# Substitutions in a nanobody against a phage tail assembly chaperone

The target was a phage tail assembly chaperone from Hydrogenophaga sp.

Target sequence: MFNLTPSPTFRAQVPLSVPGSAKPLEVVFVFRHKTRSAMEKWLTRFVSGPSAEVLGEVIEGWELKRDGEAVEYSHTALAELCESYTPAMGEISDAYILEITRAKRKN

Starting nanobody, numbered sequentially: QVQLQESGGGLVQAGGSLRLSCAVSGISVDEANMYWYRQAPGKQRELVAIIIGDDLAGYADSAKGRFTISRDNTKNTVYLQMDNLKPEDTAVYYCNAGDRRGSYWGQGTQVTVSS

In silico complex, binder last:
């Protein structure tokens, strides 16, 4: 059902690179919806200083596991991911940006 | 296969202008996140500008007000107009495309700004 008021969040698969693997691991993230103007403001801040802190402003959660056990989302856990996996911040932000802009903000 | 080819770099006096081009094949520039990065000698590569969606652009603080990213969908090309150039803008500039399948890089083009 199309609703003029968008859901406050949406789910997207993020392809995270793993060193030594030819295929990325798909991880579900829960992202915050933003209006066009809010997206423009966030994008300016992210480009000015990419960081896990700024990236975390658009993330509500994830379905990440460690040894088969769920890892609870937190800004600390996100920072750990980005520190441990150098490409992760860009892969997460790309997925977020592509998903929120795909339909030219129609849906 | 996706290919990105930068051009338009060179030597310019401080205060001058350059326009960089990134010709893209294998993907459409209007369906990818398109980026300009730069890397000065001895420094980490840094993001300069992004263009996404229907020409939504973002800029690093160092570029804001001086640089303009744009694209021409009919030529499948992304541009970086660089005005009021400063010696600290000296770097290799890289075009990058990100889509759902991956990240793709050009070879870079050298920009040198003399004082």
């Amino acid at each position: 059902m199309f609703n003029l008021t968008p859901s406050p969040t949406f789910r997207a698969q993020v392809p995270l690179s793993v060193p030594g693997s030819a295929k990325p691991l798909e991880v579900v993230f829960v992202f915050r919806h933003k209006t066009r103007s809010a997206m423009e403001k966030w994008l300016t801040r992210f480009v000015s200083g990419p960081s896990a802190e700024v990236l975390g402003e658009v993330i509500e959660g994830w379905e990440l596991k460690r040894d088969g056990e769920a890892v609870e989302y937190s800004h600390t856990a996100l920072a750990e991911l980005c520190e441990s996996y150098t490409p992760a911040m860009g892969e997460i932000s790309d997925a977020y940006i592509l998903e929120i802009t795909r339909a030219k903000r129609k849906n | 296969q996706v290919q990105l080819q930068e051009s338009g770099g060179g030597l310019v006096q401080a205060g001058g202008s350059l326009r960089l081009s990134c010709a893209v094949s294998g993907i459409s520039v209007d369906e990818a996140n398109m980026y300009w990065y730069r890397q000065a000698p001895g420094k980490q590569r840094e993001l300069v500008a992004i263009i996404i969606g229907d020409d939504l652009a973002g800029y690093a603080d160092s570029a804001k007000g001086r640089f303009t990213i744009s694209r021409d969908n009919t030529k499948n090309t992304v541009y970086l107009q660089m005005d009021n150039l400063k010696p600290e803008d000296t770097a290799v500039y890289y075009c990058n495309a990100g889509d759902r399948r991956g990240s793709y890089w050009g070879q870079g083009t050298q920009v040198t700004v003399s004082s």

Every structure, and every verdict on whether binding rose, fell or held, was computed rather than measured.

## 1. D54→E

The way I see it, D54→E was a predicted non-event for binding. In CDR2, the aspartate had only grazed target R36, and the glutamate found no stable partner. Binder D55 picked up a salt bridge to that arginine, to no evident benefit, so the starting design remained the running best.

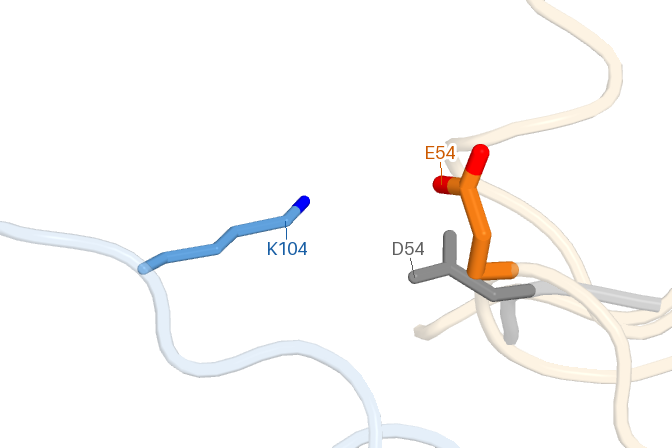
D54→E near target K104, with the old side chain gray, the new one orange and the target blue. Only one of the repeated predictions is pictured each time, with dashes for its possible hydrogen bonds; the discussion ignores those that don't recur across predictions.

## 2. R100→M

With R100→M, the nanobody was predicted to bind no differently. The CDR3 arginine had brushed target P15 and L98, whereas methionine settled against target A95 and L98. That hydrophobic contact apparently added little, and the substitution was dropped.

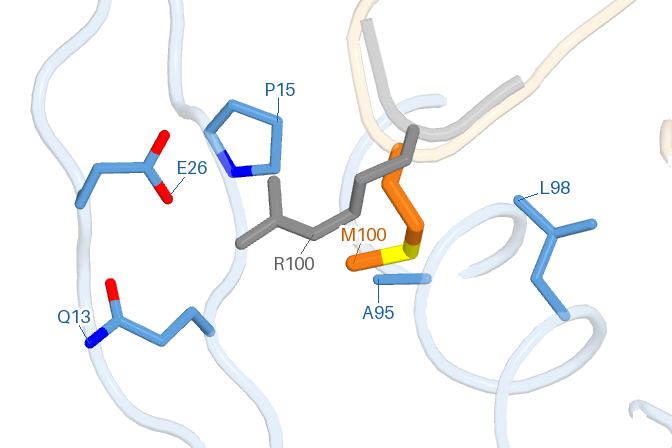
R100→M with target P15, A95 and L98.

## 3. Y59→M/R100→H

Computed against the running best, Y59→M/R100→H came out flat for binding. CDR2 position 59 lost its backbone hydrogen bond to target S48, and histidine skimmed target P15 and L98 as arginine had. The bond therefore looked dispensable. Neither substitution was kept.

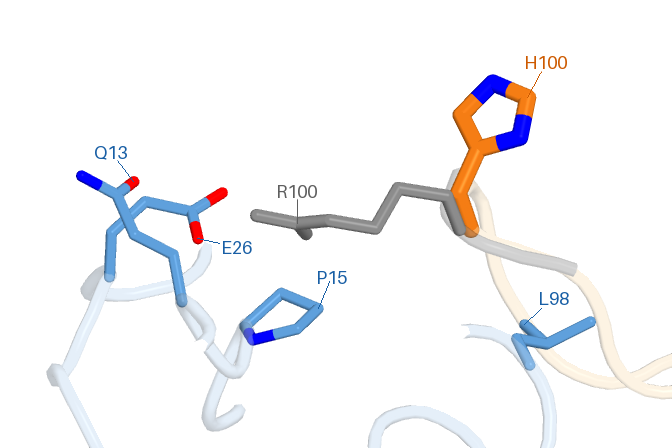
R100→H with target P15 and L98.

## 4. N33→D/L56→A

I read N33→D/L56→A as a large predicted loss for binding, and it was discarded. In CDR1, N33 had hydrogen-bonded to the side chain and backbone of target D94, while L56 in CDR2 lay against target E40 and L43. The mutant could not be placed reliably on the target. Repulsion between aspartates and lost leucine packing were both plausible causes.

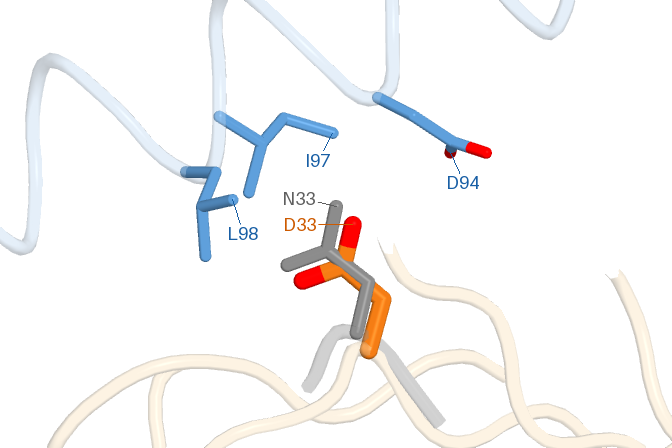
N33→D with target D94, I97 and L98.

## 5. G58→A

G58→A made the nanobody bind better in the prediction and gave a new running best. The CDR2 glycine had scarcely reached target L43 and V47; the added methyl rested on both, probably filling a small hydrophobic gap against that helix. Nearby, binder K64 gained a hydrogen bond to target S48 as the backbone of binder Y59 lost one.

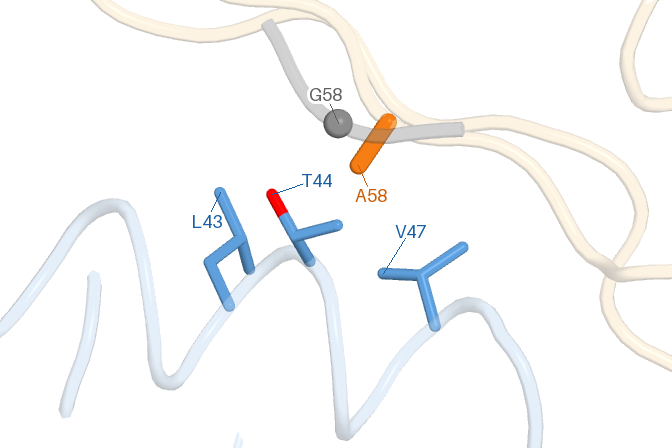
G58→A with target L43, T44 and V47.

## 6. Y35→W

Against the running best, now carrying A58, the computed effect of Y35→W was flat. Like the CDR1 tyrosine, tryptophan hydrogen-bonded to target D94, and its packing moved from that residue to target I97. Either aromatic donor seemed adequate, and tyrosine stayed.

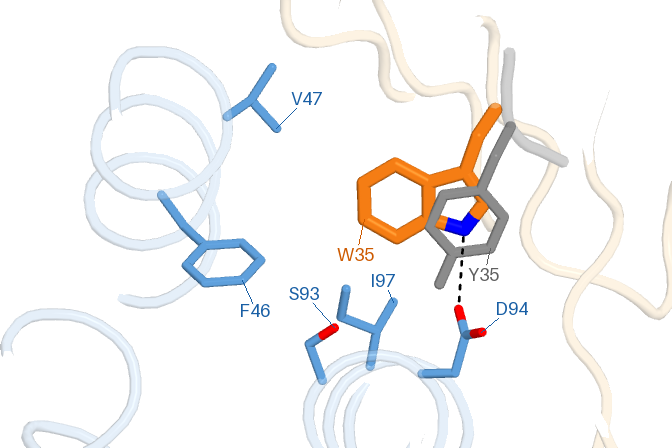
Y35→W with target V47, D94 and I97.

## 7. A58→S/D99→T

To my eye, A58→S/D99→T left predicted binding about level. Serine preserved alanine's contacts with target L43 and V47, suggesting that small size mattered more than polarity. In CDR3, threonine remained peripheral, while binder R100 gained packing and a hydrogen bond to the backbone at target L98. The pair was not retained.

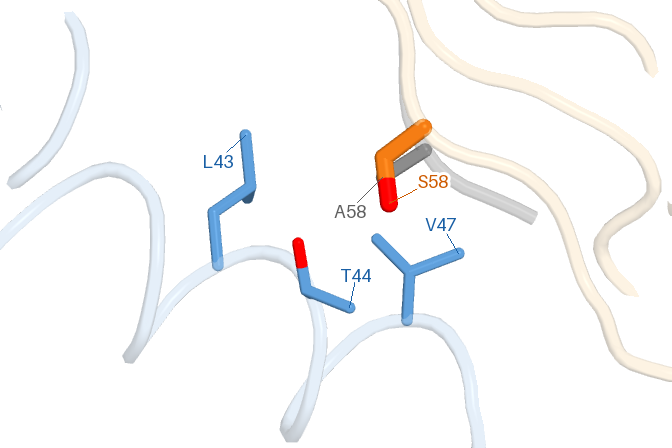
A58→S with target L43, T44 and V47.

## 8. A57→K/G98→V

The A57→K/G98→V mutant was expected to bind much like the running best and was set aside. Neither residue at CDR2 position 57 engaged the target consistently. The CDR3 valine pressed against target D94, but binder N33 lost a hydrogen bond and binder Y35 its packing there, so the changes may have cancelled.

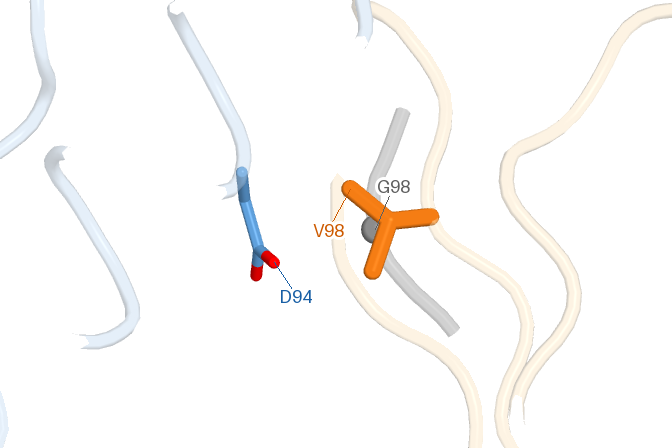
G98→V with target D94.

## 9. I52→V/L56→M

Compared with the running best, I52→V/L56→M computed as positive for binding, and both were carried forward. Isoleucine had contacted target M39, L43 and I97; valine kept only the last. Methionine retained leucine's contacts with target E40 and L43 and extended to R36 and M39. Its flexible chain may have followed that helix better, although the two CDR2 substitutions were never separated.

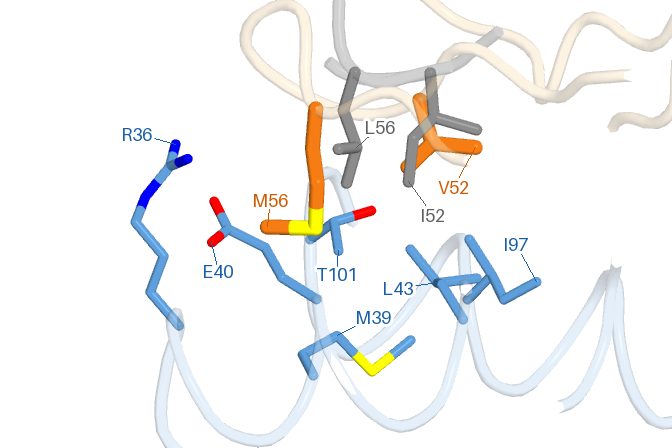
I52→V/L56→M with target R36, M39, E40, L43 and I97.

## 10. N33→L/D55→G

As I see it, N33→L/D55→G was neutral for predicted binding. Leucine gave up the hydrogen bonds to target D94 but lay against target D94, I97 and L98, so nonpolar packing seemed to compensate. CDR2 position 55 had no lasting contact before or after. The running best stood.

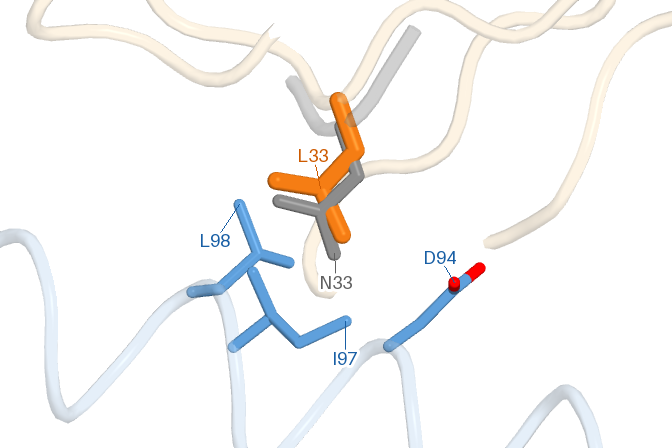
N33→L with target D94, I97 and L98.

## 11. N33→L/R100→F

N33→L/R100→F made the modelled nanobody bind worse and was rejected. Leucine sat as in the preceding mutant. In this running best, however, binder R100 leaned on target L98 and formed a salt bridge with target E99, which phenylalanine could not replace. I suspect that loss, since the arginine had lacked this bridge when methionine and histidine were tolerated.

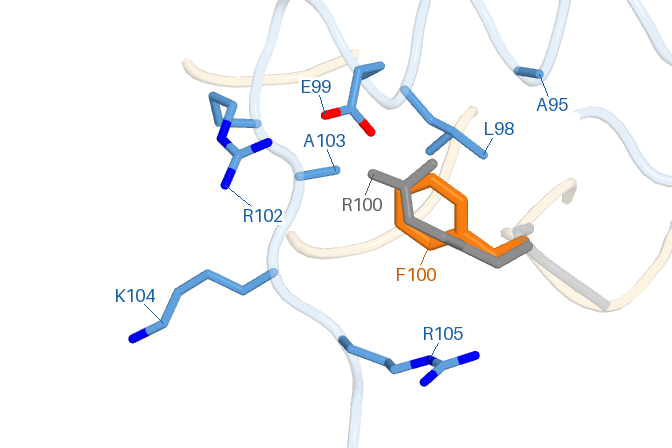
R100→F with target L98, E99 and R102.

## 12. N33→R/Y35→L/D54→L/M56→F

The computed outcome of N33→R/Y35→L/D54→L/M56→F was negative for binding, leaving the running best unchanged. Arginine formed a salt bridge with target D94, binder L54 reached target T101 and R102, and phenylalanine added target T101 to methionine's contacts. Yet the nanobody shifted, and the hydrogen bonds from binder Y35 to target D94 and binder D61 to target S48 disappeared. Those losses may have outweighed the gains, but no single substitution could be blamed.

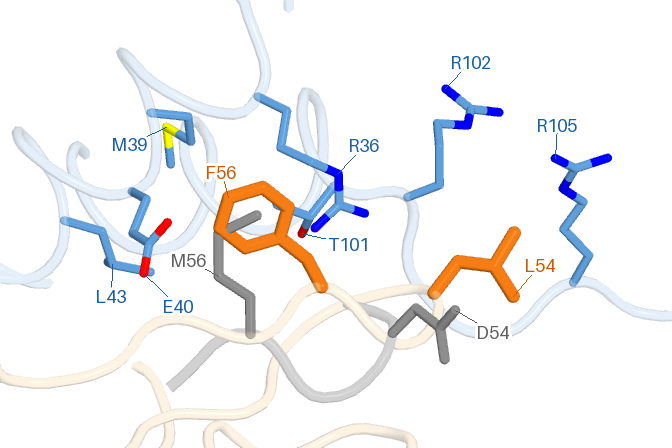
D54→L/M56→F with target R36, M39, T101 and R102.

## 13. N33→M/I50→L

I took N33→M/I50→L as a heavy predicted loss for binding. Methionine traded the hydrogen bonds to target D94 for packing, much as leucine had harmlessly done. In CDR2, L50 kept isoleucine's contact with target V47 and added target L43. The contacts did not explain so large a drop, and neither substitution survived.

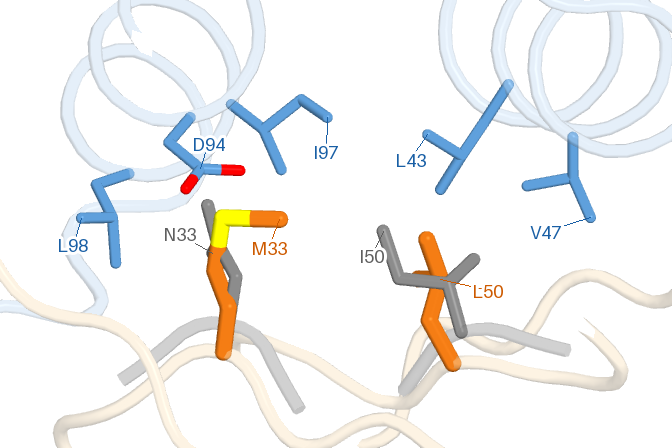
N33→M/I50→L with target L43, V47, D94 and I97.

## 14. A58→L

With A58→L, the nanobody was predicted to bind far worse, so alanine stayed. Leucine still met target L43 and also reached target T44, but binder M56 lost its hold on target M39 and L43. A space that accepted alanine or serine was probably too tight for leucine.

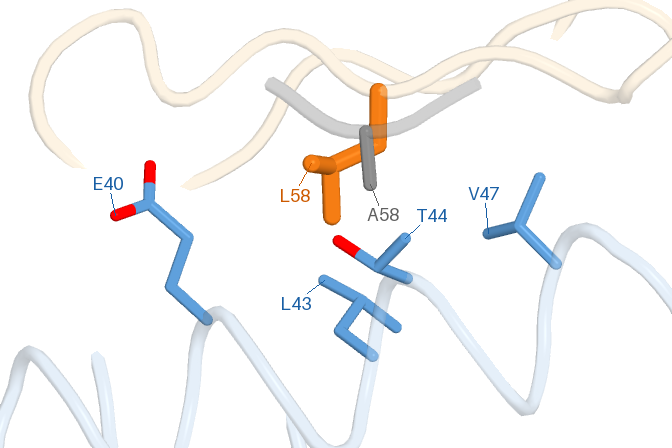
A58→L with target L43, T44 and V47.

## 15. V52→F/Y59→R

Set against the running best, V52→F/Y59→R computed as strongly negative and was dropped. Phenylalanine spread beyond target I97 to M39, L43 and T101, while binder I50 lost target V47 and binder M56 lost target L43. Arginine stayed as marginal as tyrosine had been. Crowding by the new ring seemed likely, though the added charge could have contributed.

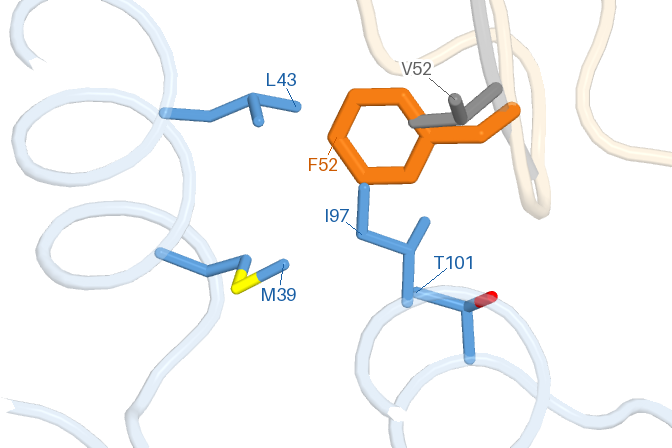
V52→F with target M39, L43, I97 and T101.

## 16. N33→L/G53→P/D54→G/D55→G

By my reading, N33→L/G53→P/D54→G/D55→G was a predicted gain for binding, and all four entered the running best. Leucine again replaced hydrogen bonding with packing. In CDR2, G53 had only grazed target T101, whereas proline rested against target L98 and R102; neither new glycine held a contact. Since N33→L/D55→G had been neutral, the gain appeared to require adding G53→P, D54→G or both. Perhaps the glycines let the loop accommodate the rigid ring.

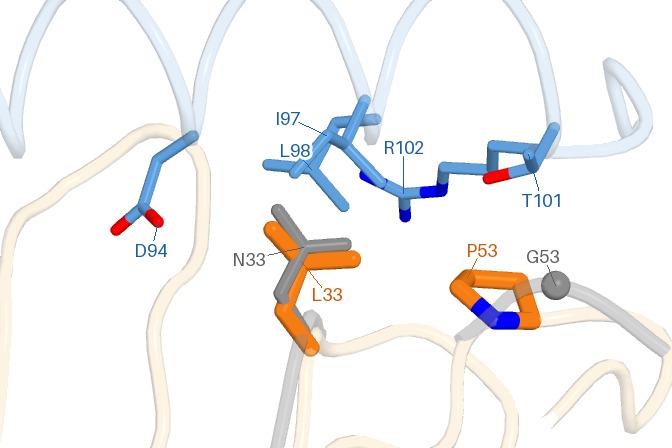
N33→L/G53→P with target D94, I97, L98 and R102.

## 17. L33→I/Y35→T/G98→E/D99→R

L33→I/Y35→T/G98→E/D99→R left the nanobody binding far worse in the prediction and was discarded. The pose shifted, isoleucine lost leucine's close packing, and threonine lacked tyrosine's hydrogen bond to target D94. Neither new CDR3 residue gripped the target any more than its predecessor. The β-branched CDR1 residues may have fitted poorly, though the four effects could not be separated.

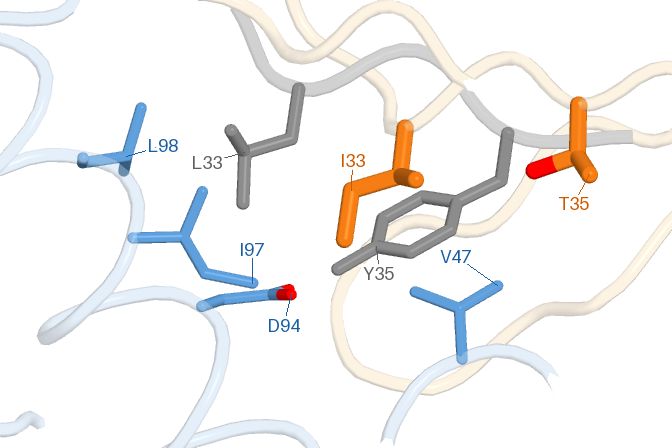
L33→I/Y35→T with target V47, D94, I97 and L98.

## What the target wanted from a binder

Mutant 16 was the overall best, with far better predicted binding than the start and a confidently modelled interface. It carried N33→L/I52→V/G53→P/D54→G/D55→G/L56→M/G58→A.

Final sequence: QVQLQESGGGLVQAGGSLRLSCAVSGISVDEALMYWYRQAPGKQRELVAIIVPGGMAAYADSAKGRFTISRDNTKNTVYLQMDNLKPEDTAVYYCNAGDRRGSYWGQGTQVTVSS

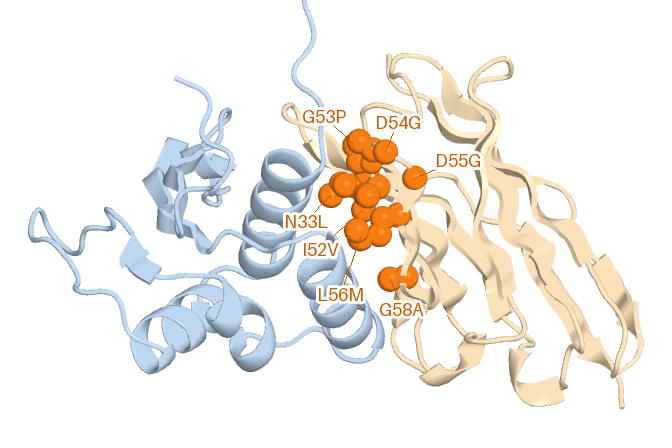
The final complex, with the target pale blue, the binder pale orange and side chains that differ from the start as orange spheres.

The predictions favored closely fitted nonpolar side chains over two helical stretches. Binder L47, I50, M56 and A58 covered the target face from R36 to V47, while binder L33, V52 and P53 covered the face from target D94 to R102. Polar contacts completed the site: binder Y35 with target D94, binder D61 with target S48, and binder E31 with target R102 and R105. Binder E31, L47 and D61 were never varied, so their importance went untested.

The clearest predicted preferences in the binder were a small side chain at 58 and tolerance of either aromatic hydrogen-bond donor at 35. Position 33 accepted asparagine or leucine. Valine at 52 with methionine at 56, and proline at 53 followed by glycines, were favored as combinations.

The predictions argued against bulk at 58. Less certainly, because other substitutions came along, they also disfavored an acid at 33, short aliphatic or β-branched residues at 35, leucine at 50, phenylalanine at 52 or 100, and alanine at 56. Extra contact from a larger side chain was generally not worth having when its neighbors lost theirs.